Student: What surface does this minibinder cover on its target, a bacterial lipocalin-like domain-containing protein?

The target sequence is: MNQASIQGSWTHSFEEDQGDVQVYRPTHSFAFPPARGRDTLEFGEGGELIKQVPGPDDRPRSLRGNWTALGMNRFRLEGTMDAPGQVIEVVEQTTSVLKIRKI

The starting binder is: GRSYDVESLSADELLRLAERYGLDAAEVLRAFYRHYPSPSSYDDDDFKYFVMFRIIAALGSRDALEAAYESSGLSGAEVYRRFARRVLRELLR

Modelled complex:
């Protein structure tokens, strides 16, 4: 059974978070409710990671880093404002949802 | 009549509605405060939209919402507001 690629732009649907699992939805094809701001993770084809976060004046800020597949649904994310070398586990992925857990 | 915009309902009304459709209000509140940890980081409308999204999910209506978004040419927030108002009208009539 093929795993879907995590490549693409995913925006935090924090309304769906449960426990330590964070839910992301496709940035351009999901009807996000109004909110003060949302994190967006873009997983690029060559391992580029772009994280967009709300800035102090609600202006988005882009942080650039890298992502690396570690196997077994795990990925290392580097160069963002999170802890250095953060590993995530993909709990579920379809074309419409990306659920992750920080480990 | 009554306005069925999400902002026009009280937070208590939306929580009672969520409980009617099987959501645990305490869990909804904990999830909300995990994202908005201090009172200065949100307003009443932030909470109302959060709860309403959970209600729409509990009803199984998100596919219909997303289909409306794909066909509309409107922003996701505007489609969401219109869809949520229609859902509330049906649930509260």
């Amino acid at each position: 059974m093929n795993q879907a690629s995590i490549q693409g732009s995913w925006t935090h649907s924090f309304e769906e978070d449960q426990g330590d699992v964070q839910v992301y939805r496709p940035t351009h094809s999901f009807a996000f409710p109004p909110a003060r701001g949302r994190d967006t993770l873009e997983f690029g084809e060559g391992g580029e990671l772009i994280k967009q976060v709300p800035g102090p004046d609600d202006r988005p800020r882009s942080l650039r880093g890298n992502w690396t597949a570690l196997g077994m649904n795990r990925f290392r994310l580097e160069g963002t404002m999170d802890a250095p070398g953060q590993v995530i586990e993909v709990v579920e992925q379809t074309t419409s949802v990306l659920k992750i857990r920080k480990i | 009549g009554r306005s069925y915009d999400v902002e026009s309902l009280s937070a208590d009304e939306l929580l009672r509605l969520a409980e009617r459709y099987g959501l645990d209000a305490a869990e909804v509140l904990r999830a909300f405060y995990r994202h908005y940890p201090s009172p200065s980081s949100y307003d009443d409308d932030d909470f109302k939209y959060f709860v309403m999204f959970r209600i729409i999910a509990a009803l199984g209506s998100r596919d219909a919402l997303e289909a409306a978004y794909e066909s509309s040419g409107l922003s996701g927030a505007e489609v969401y507001r219109r869809f949520a108002r229609r859902v509330l009208r049906e649930l509260l009539r």

Tutor: It covers a short helix bearing F14, E15 and E16, and a loop from S29 to R36 with a nonpolar middle. Every structure and outcome here reflects a computed picture of the interface rather than a measurement. Each variant makes swaps in the working design, the best binder so far.

Student: What happens with R34Y, D46Q and A77H? Binder R34 grazes target G19, D46 grazes target R36, and A77 rests on target P34.

Tutor: The variant underperforms badly in silico, so the starting binder stays. No reliable binding arrangement emerges. Histidine may be too large beside the proline, but the three effects can't be separated.

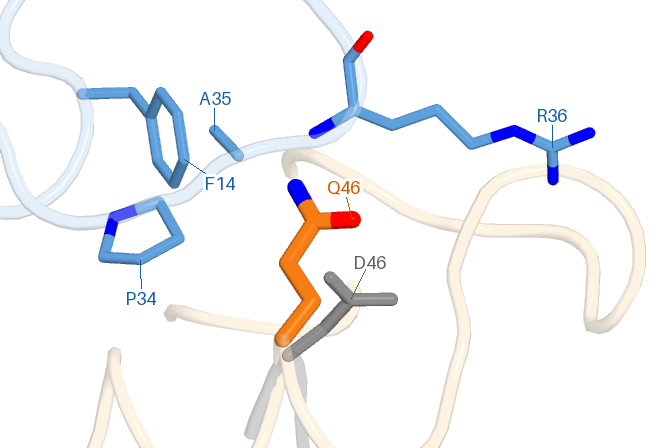
D46Q near target P34 and R36, with the old side chain gray, the new one orange and target residues blue. In every panel, a dashed line is a polar contact in that particular model; the text follows the consensus of the predictions, so the two can differ.

Student: How about R54N, Y69R and G76V? R54 hydrogen-bonds to the target backbone at E15 and D17, Y69 covers target S29 to A31, and G76 brushes target A31 and F32.

Tutor: These are predicted to be deleterious together and are dropped. The binder's placement becomes uncertain, possibly because asparagine can't reach the backbone that arginine holds.

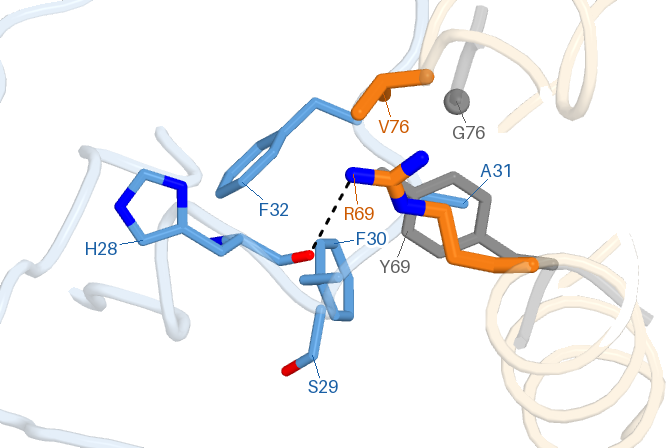
Y69R and G76V beside target H28 to F32.

Student: And H35M, F53A and Y80M? H35 lies against target F14, F53 against target E15, E16, F30 and P33, and Y80 against target P33 and P34.

Tutor: That set falls far below the working design in silico, with no trustworthy docked structure. F53 bridges the target's helix and loop, so alanine could leave a central hole, although two other rings disappear with it.

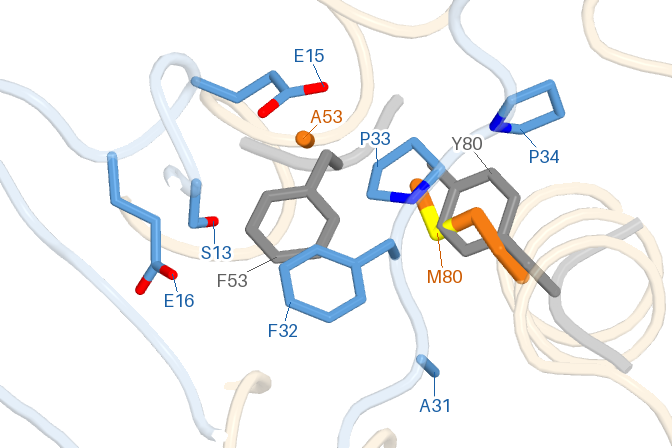
F53A and Y80M with target E15, E16, P33 and P34.

Student: Binder E66 sits against target F30 and A31 and hydrogen-bonds to the latter's backbone. What does E66M do?

Tutor: It is predicted to be neutral, and glutamate stays. Methionine touches the same two residues without the hydrogen bond, which suggests that bond is dispensable.

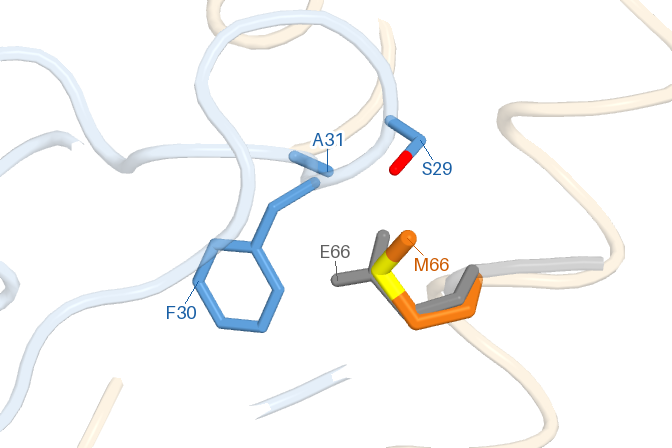
E66M beside target S29, F30 and A31.

Student: What about F50V, F53T and E66F? F50 contacts target F14 and E15, F53 spans the target's helix and loop, and E66 meets target F30 and A31.

Tutor: The prediction is strongly deleterious, so none is kept. The binder has no dependable position. Short, branched side chains probably can't fill the space of the two rings on its third helix, though the swap at 66 may contribute.

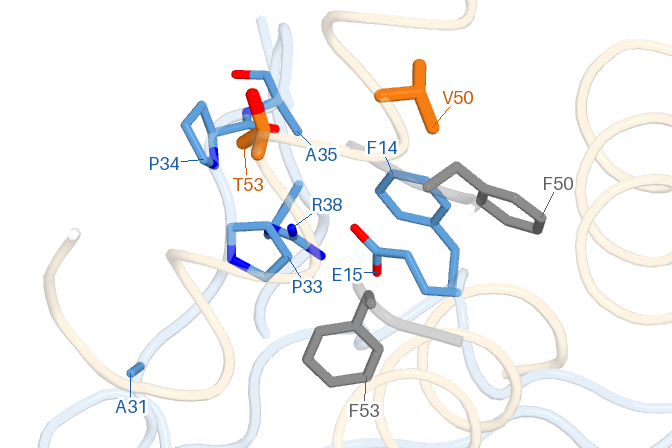
F53T and F50V, laid onto the earlier design's pose, near target F14, E15 and P33.

Student: Then F50H, F53Y and R54Y? All three original residues contact target E15, with R54 bonding to its backbone and that of D17.

Tutor: This variant is about level with the working design in silico and isn't adopted. H50 only skims target F14 and E15, Y53 loses target F30, and Y54 keeps just the E15 bond. Binder A77 leaves target P34, while Y69 bonds to the backbone of target H28 and Y80 reaches target F32. Gains may offset losses, and other rings seem tolerable here.

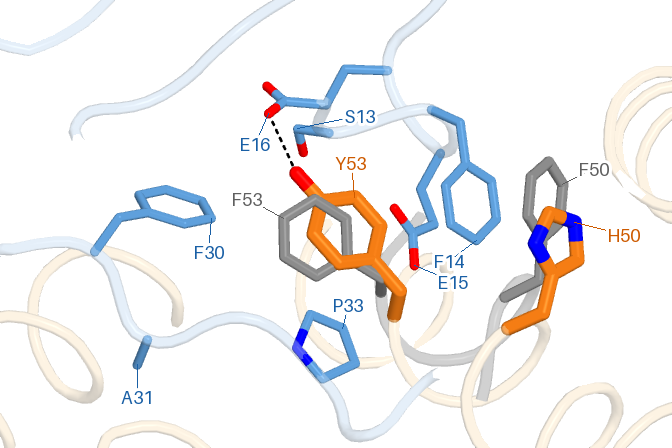
F53Y and F50H with target F14, E15, E16, F30 and P33.

Student: What comes of H35M, S41Q and E66T? H35 touches target F14, the S41 backbone bonds to target R36, and E66 lies on target F30 and A31.

Tutor: They underperform by a wide margin in silico and are discarded. No clear complex is available to explain why. H35M has now appeared in two poor variants, but never alone.

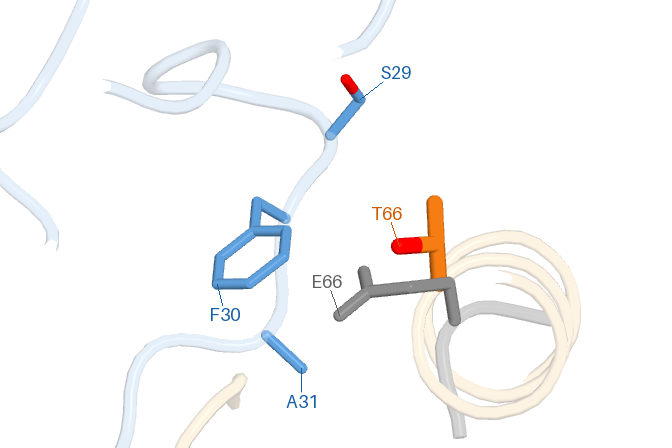
E66T next to target S29, F30 and A31.

Student: And H35Y, Y49V and R54N? Those positions meet target F14, target P34 and the backbone of target E15 and D17, respectively.

Tutor: The combination is predicted to be highly deleterious, and the working design stands. Docking is unresolved. Shortening 49 and 54 could loosen the hold on both loop and helix, or tyrosine could fit poorly at 35.

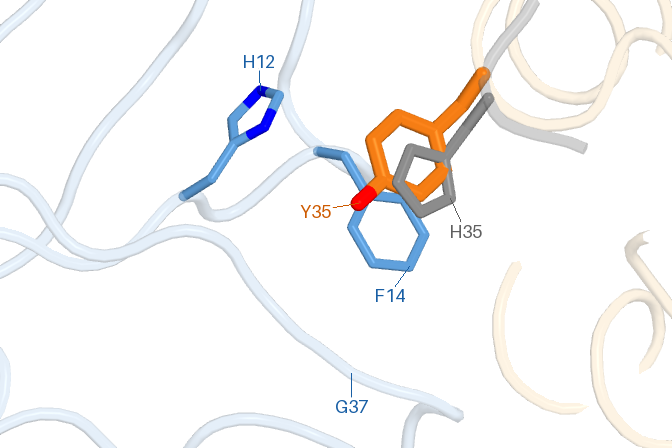
H35Y among target H12, F14 and G37.

Student: Consider R34K, H35R and F53W. Binder R34 brushes target G19, H35 rests on target F14, and F53 on target E15, E16, F30 and P33.

Tutor: In silico this underperforms, so it is set aside. Yet the packing persists, and K34 and R35 add hydrogen bonds to the target backbone at G19 and G37. The contacts don't explain the decline.

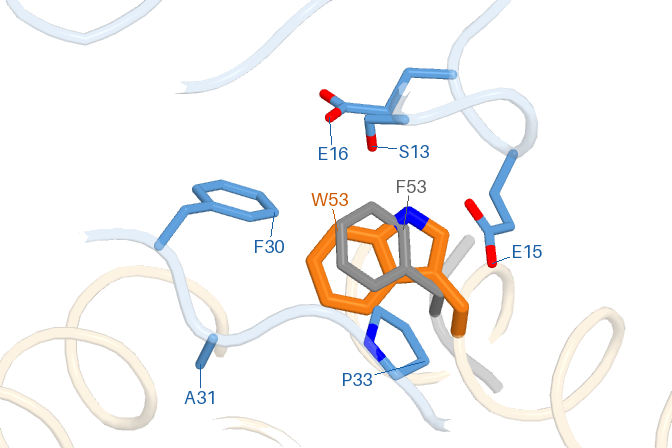
F53W with target E15, E16, F30 and P33.

Student: Binder Y49 leans on target P34. How does Y49K fare?

Tutor: That swap alone is predicted to be severely deleterious, so tyrosine remains. The binder no longer docks convincingly. Aromatic faces pair well with proline rings, and a flexible, charged lysine is probably a poor substitute.

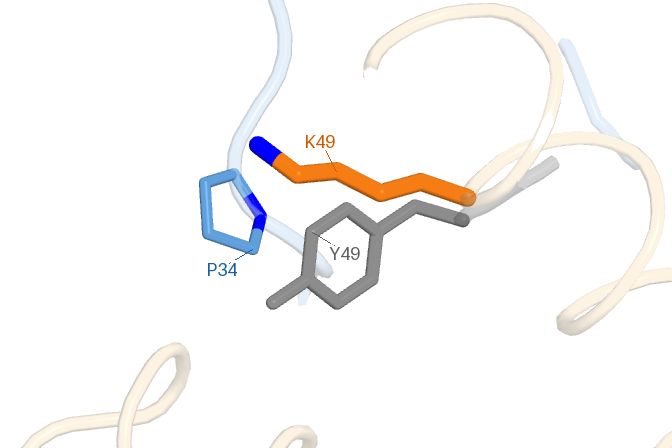
Y49K beside target P34.

Student: What about Y36Q, in a binder loop where the tyrosine touches target F14?

Tutor: It makes little difference in silico and isn't carried forward. Q36 merely grazes target R36, while binder D44 forms a salt bridge with that arginine. Binder Y49 and R62 also gain contact with target P33 and F30, respectively, perhaps compensating for the missing ring.

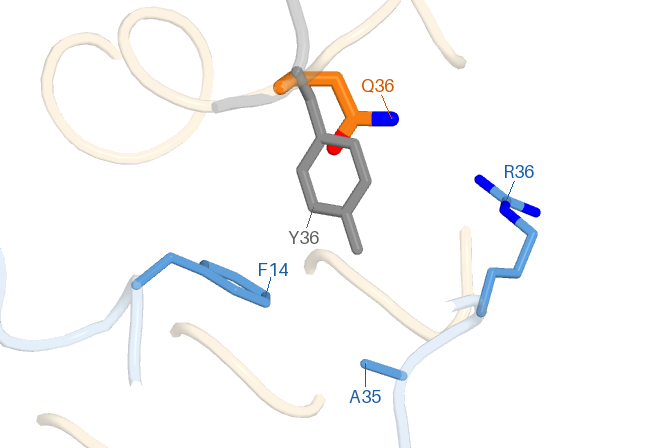
Y36Q near target F14, A35 and R36.

Student: And D46P, F50E and R81M? D46 skims target R36, F50 covers target F14 and E15, and R81 lies against target P34.

Tutor: The variant heavily underperforms the working design in silico, and its placement is unreliable. Proline might disturb the binder's third helix, and glutamate would put negative charge near target E15, but neither is tested alone.

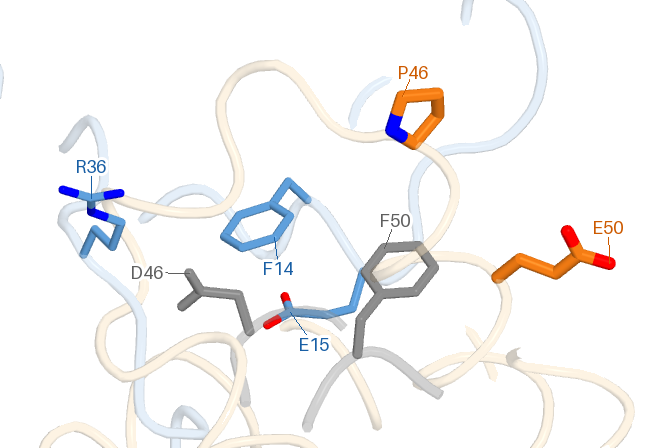
D46P and F50E, laid onto the earlier design's pose, with target F14, E15 and R36.

Student: Binder Y80 contacts target P33 and P34. What does Y80D do?

Tutor: It is predicted to be deleterious and is dropped. Aspartate finds no lasting contact, and the binder shifts. R62 loses its salt bridge to target E16 and its proximity to target R25, and L65 leaves target A31. A ring against the prolines likely helps orient the whole binder.

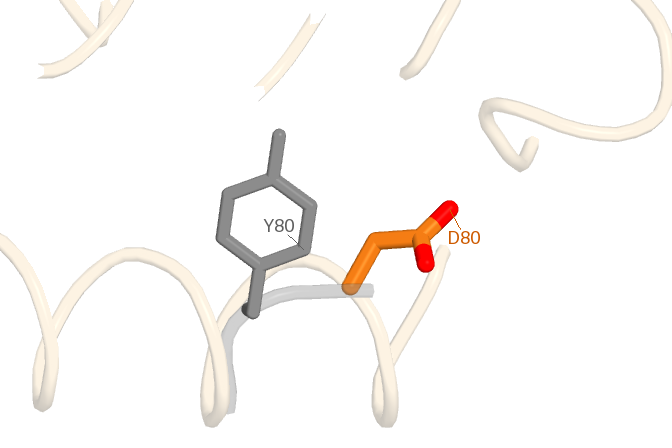
Y80D, with the old binder laid onto the new pose and no target residue close enough to draw.

Student: What about R62L? In the working design, that arginine pairs with target E16 and sits near target R25.

Tutor: It outperforms by a large margin in silico and becomes the working design. Leucine only lightly touches target E16, R25 and F30. Binder V79 gains target A31, while E66 loses its packing against target F30 and its bond to A31. Relieving repulsion between the two arginines may be worth more than the salt bridge.

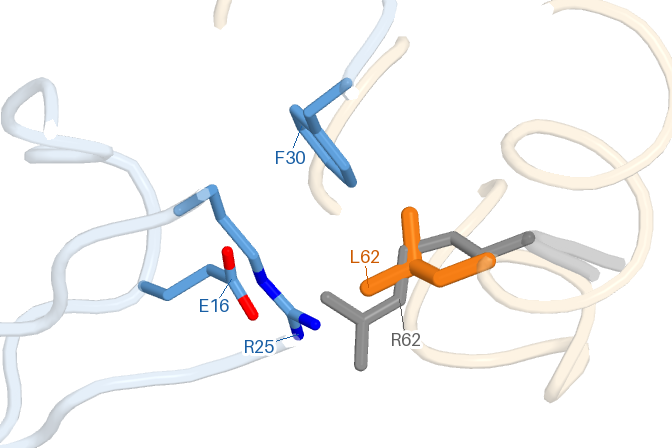
R62L with target E16, R25 and F30.

Student: On that background, how is L65F? The leucine rests on target A31.

Tutor: The swap is predicted to be deleterious, so leucine stays. Phenylalanine still contacts A31, and binder Y36 gains target R36. Nothing there accounts for the loss, though the ring may fit less comfortably.

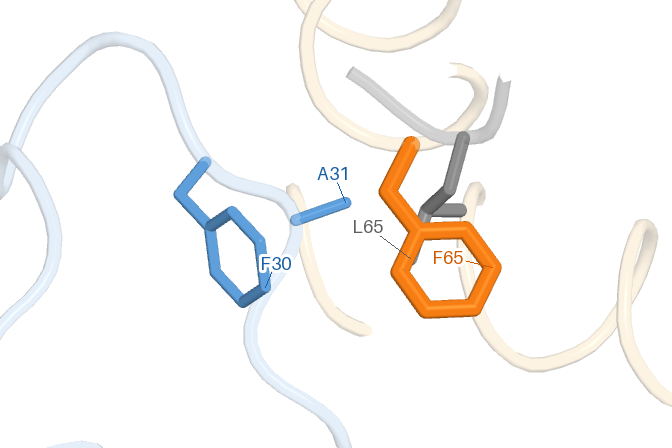
L65F beside target F30 and A31.

Student: And H35W, where the histidine sits against target F14?

Tutor: It underperforms sharply in silico and is rejected. Tryptophan touches target H12 as well as F14, so wider contact doesn't guarantee improvement. Its bulk may be hard to accommodate.

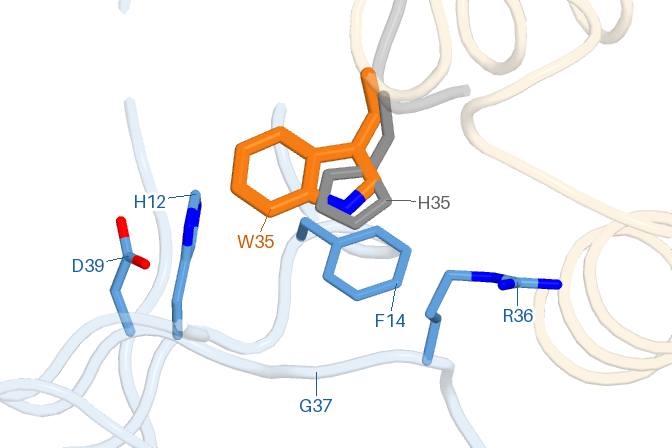
H35W among target H12, F14, R36 and G37.

Student: What of E66M, Y69R and Y80F? E66 now just brushes target S29 and S96, Y69 covers target S29 to A31, and Y80 meets target P33 and P34.

Tutor: Together they are predicted to be beneficial, and all three join the working design. M66 nestles against target P26, S29, F30 and S96. R69 keeps the tyrosine's contacts and hydrogen-bonds to the backbone of target F30. F80 lies on target F32 and P33, and binder E70 gains target S29. Fuller coverage of the loop is a plausible reason, but no single swap earns the credit: E66M is neutral in the starting binder, and Y69R also occurs in a losing set.

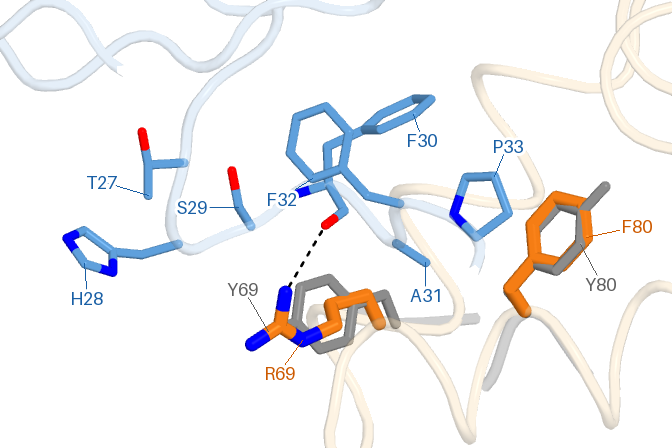
Y69R and Y80F along target T27 to P33.

Student: How about Y49N, R69Y and G76Y? Y49 now covers target P33 and P34, R69 holds the backbone of target F30, and G76 grazes target A31 and F32.

Tutor: That variant greatly underperforms in silico and isn't kept. N49 hardly reaches the prolines, and Y69 covers target H28 to A31 without the hydrogen bond. Y76 bonds to the backbone of target T27 and touches F32, and binder F80 gains target P34. Losing the ring at 49 is a likely cause, given Y49K, though the other swaps may share the blame.

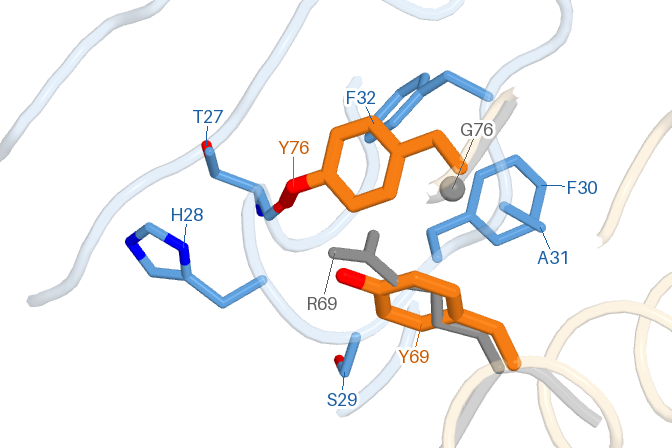
R69Y and G76Y along target T27 to F32.

Student: Which design comes out best overall?

Tutor: The one carrying R62L, E66M, Y69R and Y80F. It far outperforms the start in silico, and its interface is predicted with confidence.

Its sequence is: GRSYDVESLSADELLRLAERYGLDAAEVLRAFYRHYPSPSSYDDDDFKYFVMFRIIAALGSLDALMAARESSGLSGAEVFRRFARRVLRELLR

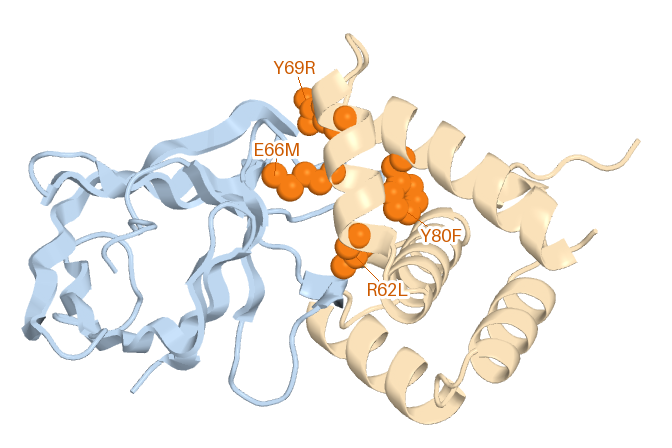
The whole final complex, with the target pale blue, the binder pale orange and side chains that differ from the start as orange spheres.

Student: So what does this target want from a binder?

Tutor: The predictions favor aromatic rings against the target's P33 and P34 stretch. Single swaps make the clearest case at binder positions 49 and 80, with tyrosine at 49 and tyrosine or phenylalanine at 80. Rings at 50 and 53 cover the target helix, and a long hydrogen-bond donor at 54 reaches the backbone of target E15, though that evidence comes from combined swaps.

Along the binder's fourth helix, they favor uncharged leucine at 62 near target R25, leucine at 65, and, together with F80, methionine at 66 and arginine at 69 over the target loop. Histidine remains the choice at 35, beside target F14, while position 36 tolerates glutamine. Binder D43 and D46 form salt bridges with target R36 in the final model, but their value isn't isolated.

The things to avoid are charged replacements for the rings facing the prolines, positive charge beside target R25, bulkier rings at 35 and 65, and probably small side chains at 50 and 53.